# Antibody Fv variants against an AMP-binding enzyme C-terminal domain

The target is the AMP-binding enzyme C-terminal domain-containing protein from Hydrogenedentes bacterium.

Target sequence: MSYKVIEETLLKHPDVVEVCAIAVPKPSKEREAKAFVVLREGRKATAEELKEFLCSQVNGLSEKVEVQVIDELPKSSTGAVLRRELVKLC

Starting Fv, numbered sequentially along each chain: VH: QVQLQESGPGLVKPSETLSVTCTVSGGSISSGPGLLGWIRQPPGKGLEWIGSIFLSGFALYNPSLKSRVTISVDTSKNQFSLKLSSVTAADTAVYYCARRNLPVMDTSGVYVRSNSFHWGQGTLVTVSS VL: DIQMTQSPSTLSASVGDSVTITCRASQSISSKLAWYQQKPGKAPKLLIYKATILQSGVPSRFSGSGSGTEFTLTISSLQPDDFATYYCQQYNLFPYTFGQGTKLEIK

All structures and binding effects here are computed, and would need confirming by experiment.

## CDR-H2 and CDR-L3 at the target helix

VH S56->D replaces a CDR-H2 serine that hydrogen bonds to target E49. With the aspartate in place, the binder is predicted to bind far worse than the starting design, which serves as the baseline. No reliable pose emerges. A carboxylate cannot donate the serine's hydrogen bond and would probably repel E49.

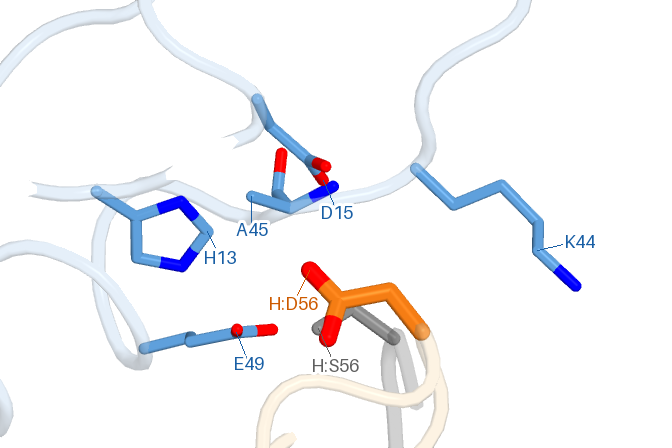
VH S56->D overlaid on the baseline pose near target H13, A45 and E49, with the old side chain gray, the new one orange and target residues blue. Here and below, any dashes link polar atoms that lie close in one sampled model; the text follows the consensus of the predictions, so the two can differ.

VL F94->N changes a CDR-L3 residue that rests against target S56 and shares a backbone-to-backbone hydrogen bond with it. Set against the baseline, this variant is a weaker predicted binder. The backbone bond survives, but neither position 94 nor VL L93 still packs against target S56, while VL K32 gains a salt bridge to target E52. Asparagine seems to offer no local interaction in exchange for the lost packing.

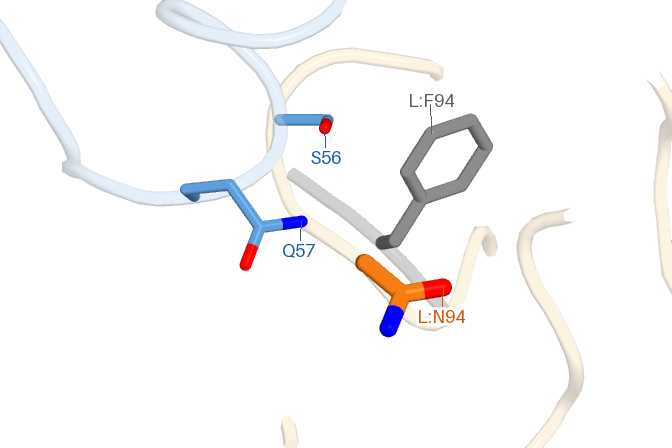
VL F94->N beside target S56 and Q57.

VH S56->W puts the largest aromatic side chain in place of the hydroxyl that bonds to target E49. Put simply, the mutation is expected to make the binder stick much less tightly. The complex cannot be placed with confidence, plausibly because an indole needs far more room than the serine occupies.

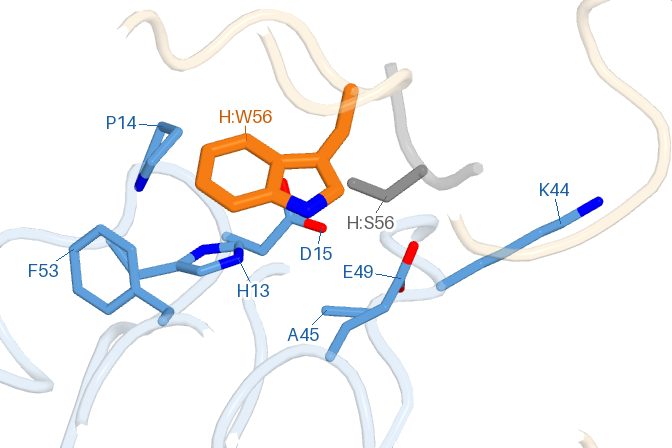
VH S56->W with target H13, P14, A45, E49 and F53.

VH S56->K exchanges the same hydrogen bond to target E49 for a positive charge. With lysine, the binder appears in the model to bind far less tightly, again without a dependable pose. Although lysine could in principle pair with glutamate, the result suggests that a long side chain fits poorly here even when its charge is complementary.

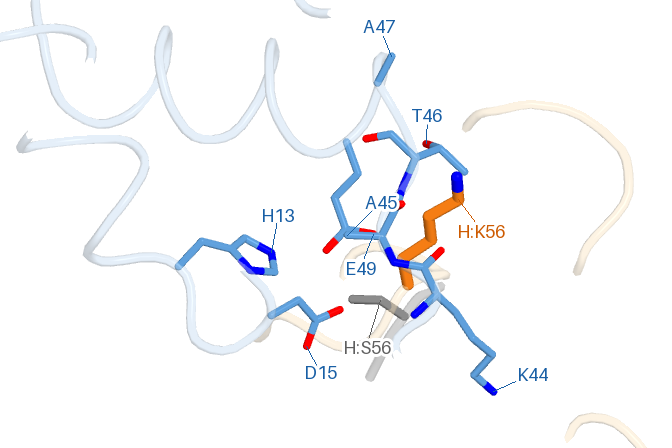
VH S56->K overlaid on the baseline pose near target K44, A45, T46 and E49.

## The light chain along the target N59 loop

VL S30->I alters a CDR-L1 serine that has no consistent contact with the target. The binder's predicted grip is thereby tightened. The isoleucine only grazes target S62, so the contacts explain little of the gain, though a larger nonpolar group may help cover the edge of this loop. The mutation is carried forward into a new baseline.

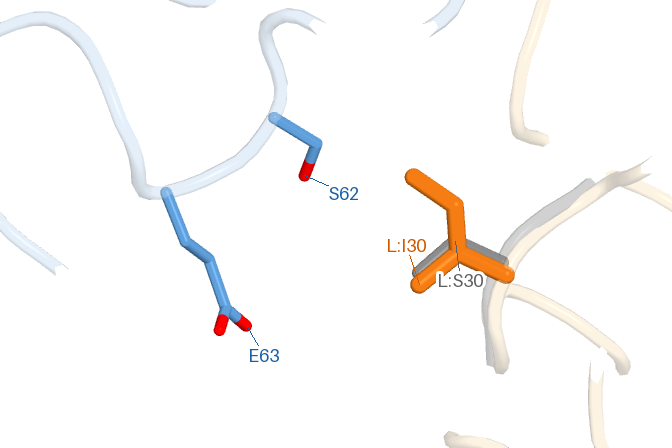
VL S30->I near target S62 and E63.

VL L93->I moves the branch point of a CDR-L3 side chain that lies against target S56, V58 and N59. With this isomer in place, the binder is predicted to bind far worse. Isoleucine keeps those contacts and adds target Q57, and VL I30 reaches target G60, but VL Q27 loses its hydrogen bond to target N59. Branching next to the backbone may shift how the light chain sits on this loop, at a cost that extra contacts do not repay.

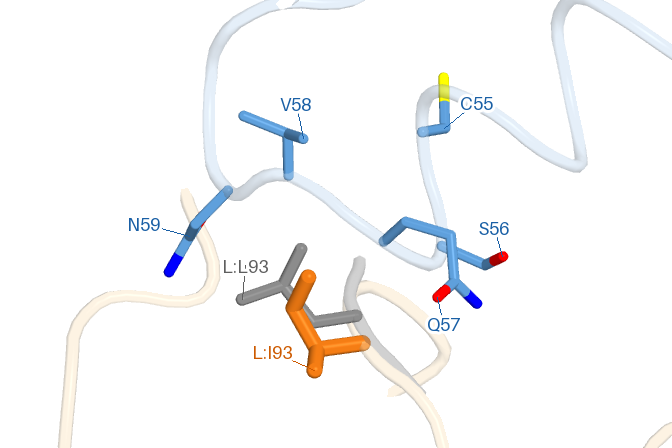
VL L93->I alongside target C55, S56, Q57, V58 and N59.

## Side-chain size and shape in CDR-H2 and CDR-L3

VH S56->W is now made on the baseline containing VL I30, where the serine touches target A45 as well as bonding to E49. Compared with that baseline, the variant is a much weaker predicted binder. It again has no trustworthy pose, so the light-chain mutation does not appear to relieve the likely crowding.

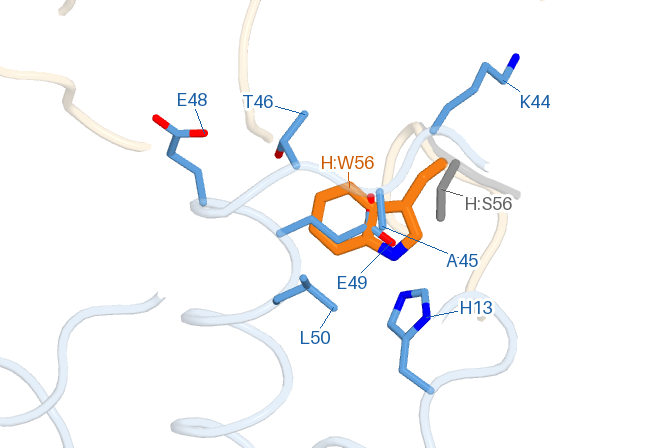
VH S56->W overlaid on the baseline pose near target H13, A45, E48 and E49.

VL Y96->W enlarges a CDR-L3 aromatic residue that hydrogen bonds to target E52 in the starting design but only brushes it in the current baseline. In short, the binder is expected to hold the target much less tightly. Tryptophan also makes only marginal contact with E52, leaving the loss unexplained by the contacts. The wider ring might disturb nearby loops, since this position typically lies where VL meets VH.

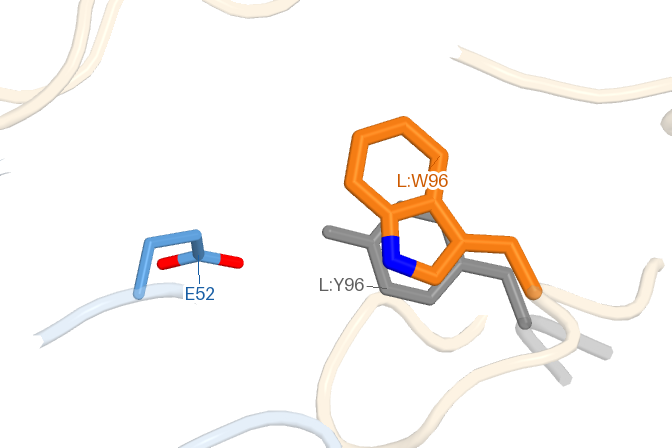
VL Y96->W near target E52.

VH F58->H changes a CDR-H2 ring that nestles against target H13, P14 and F53. With histidine, the modelled binder appears to bind far less tightly, and its position on the target becomes uncertain. This patch of rings probably needs a hydrophobic partner, a role that the smaller, more polar imidazole fills poorly.

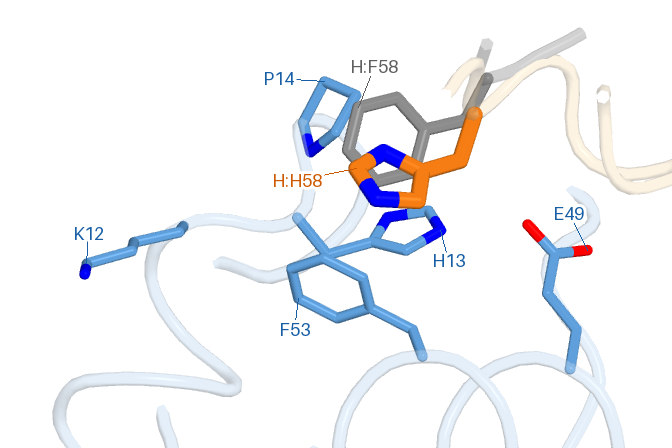
VH F58->H overlaid on the baseline pose near target H13, P14 and F53.

VH S56->N substitutes a neutral amide for the serine that meets target A45 and E49. The predicted grip is thereby greatly loosened, and no convincing pose is found. Asparagine can donate a hydrogen bond, so that ability alone is evidently insufficient. Together with aspartate, tryptophan and lysine, it points to a tight space that suits serine's short reach.

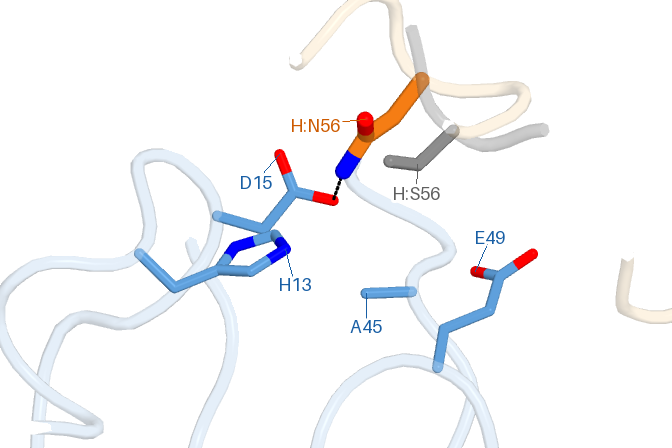
VH S56->N with target H13, D15, A45 and E49.

VL L93->S shortens the side chain that spans target S56, V58 and N59 and makes it polar. With serine here, the binder is predicted to bind far worse. The model settles on no clear binding mode. Serine presumably leaves a gap where leucine buries nonpolar surface, and the isoleucine result suggests that the shape filling this gap matters too.

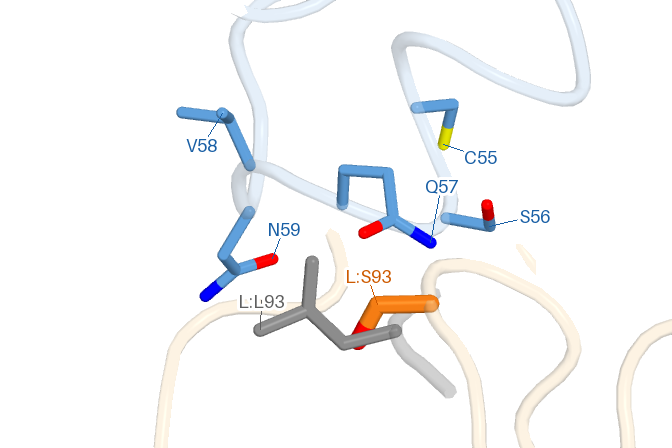
VL L93->S alongside target C55, S56, Q57, V58 and N59.

## Charge in the heavy-chain loops

VH F58->D introduces a negative charge where phenylalanine contacts target H13, P14 and F53. Relative to the baseline, this variant is computed to be a much weaker binder. It adopts a different pose, in which the aspartate lies against target L82 and forms a salt bridge with target R84. That pairing belongs to another site and does not make up for leaving the original one. As with histidine, loss of the hydrophobic ring is the likely cause.

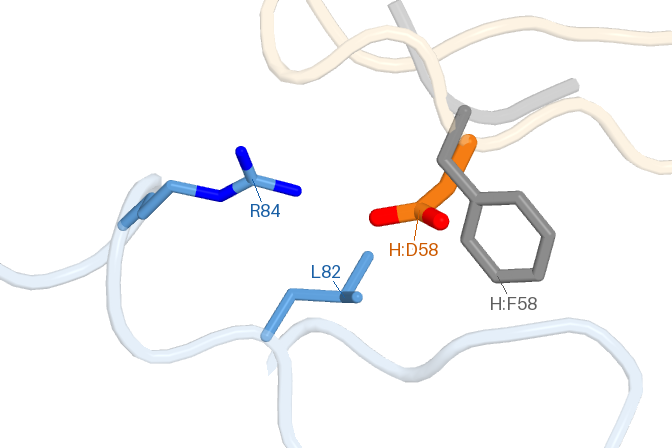
VH F58->D near target L82 and R84, with the baseline binder overlaid on the variant's pose.

VH R100->L removes the CDR-H3 arginine that forms a salt bridge with target E52. Put simply, the binder is expected to stick less tightly. Leucine makes only glancing contact with E52 and cannot balance its charge, which probably accounts for the decline. The predicted penalty is smaller than for the CDR-H2 mutations.

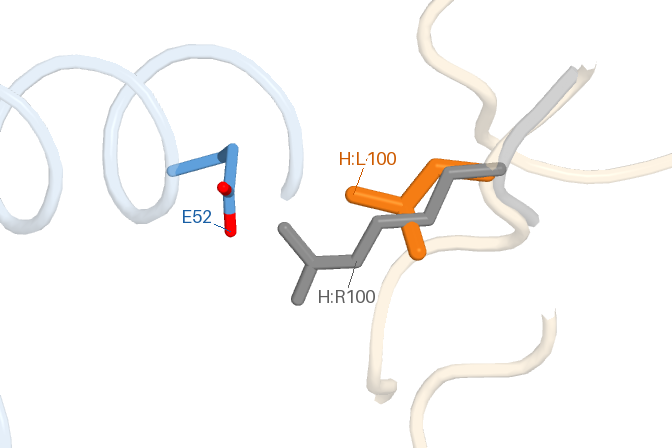
VH R100->L near target E52.

VH P103->E replaces a CDR-H3 proline that scarcely reaches target E48. With glutamate, the binder appears in the model to bind more tightly. The new side chain lies near target E63, a like charge, so its contacts do not explain the improvement. Removing proline's backbone constraint may let the loop settle more favorably, but no other substitution here tests that idea. The mutation joins VL I30 in the baseline.

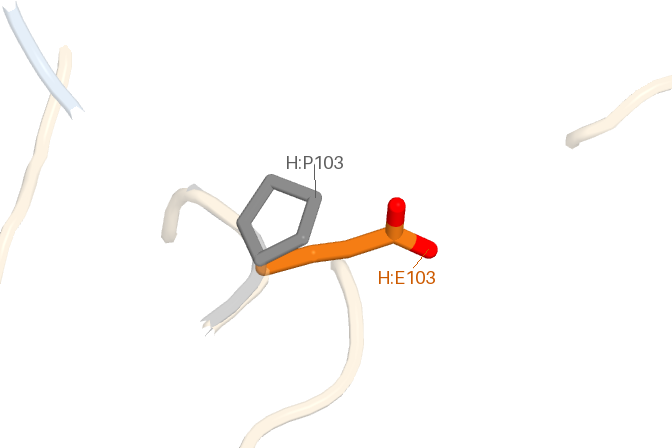
Close-up of VH P103->E, with no target residue near enough to be drawn.

## CDR-L3 around target S56 and Q57

VL L93->I is repeated on the baseline containing VH E103, where leucine contacts target S56, Q57 and N59. The predicted grip is thereby loosened, though less severely than on the earlier background. Isoleucine keeps target S56 and N59 and trades Q57 for V58. Such similar contacts say little about the cause, but both backgrounds suggest a preference for leucine's shape.

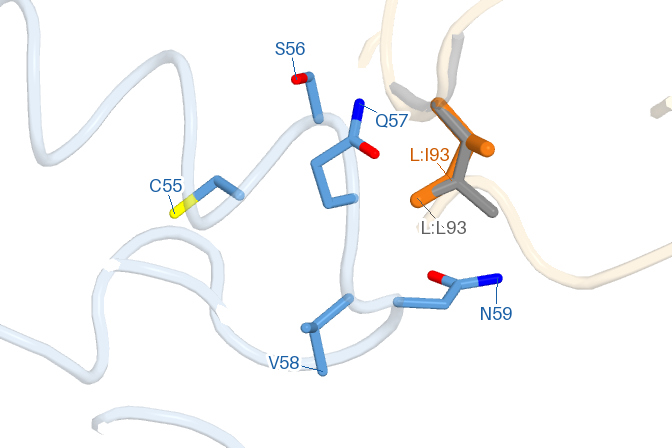
VL L93->I with target S56, Q57, V58 and N59.

VL F94->T places a small, branched hydroxyl side chain at the position that packs against target S56 and bonds to its backbone. With threonine in place, the binder is predicted to bind better, and the mutation is kept. The backbone bond persists, and a new hydrogen bond forms to target Q57. VL I30 now packs against target G60 and S62, while VL Y96 loses a hydrogen bond to target E52 that is present in this baseline. Threonine may repay the loss of the ring by engaging Q57, which asparagine does not do on the starting background.

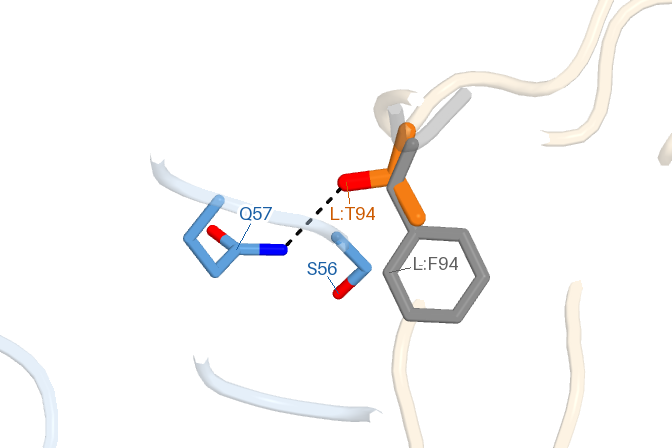
VL F94->T beside target S56 and Q57.

## What the target favors

The best design overall carries VL S30->I + VH P103->E + VL F94->T. It is predicted to bind far better than the starting Fv, and its interface is modelled with confidence.

Final Fv: VH: QVQLQESGPGLVKPSETLSVTCTVSGGSISSGPGLLGWIRQPPGKGLEWIGSIFLSGFALYNPSLKSRVTISVDTSKNQFSLKLSSVTAADTAVYYCARRNLEVMDTSGVYVRSNSFHWGQGTLVTVSS VL: DIQMTQSPSTLSASVGDSVTITCRASQSIISKLAWYQQKPGKAPKLLIYKATILQSGVPSRFSGSGSGTEFTLTISSLQPDDFATYYCQQYNLTPYTFGQGTKLEIK

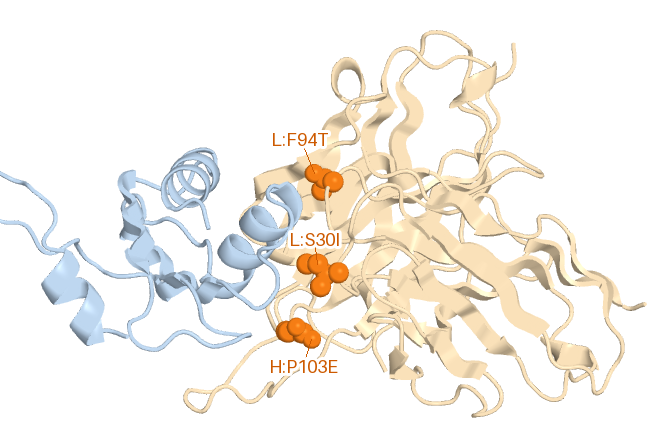
The final complex, with the target pale blue, the binder pale orange and the side chains that differ from the start as orange spheres.

On the heavy chain, the predictions favor a small hydroxyl at VH S56 for target A45 and E49, a hydrophobic ring at VH F58 for target H13, P14 and F53, and a positive charge at VH R100 for target E52. VH P33, F54, L60, L102 and V104 add nonpolar packing along the same helix, although their individual contributions are untested. Glutamate is preferred to proline at VH 103, for reasons the contacts leave open.

On the light chain, they favor leucine at VL 93 against target S56 through N59, threonine at VL 94 bonding to the target S56 backbone and to Q57, and nonpolar isoleucine at VL 30 beside target G60 and S62. VL Q27, S28 and N92 hydrogen bond to target N59 in the final model and appear worth preserving.

The predictions argue against larger or charged side chains at VH 56, polar replacements at VH 58, and removing the charge at VH 100. They also disfavor isoleucine or serine at VL 93, asparagine at VL 94 and tryptophan at VL 96. Close fit appears to matter enough on this surface that even conservative substitutions can carry a large predicted cost.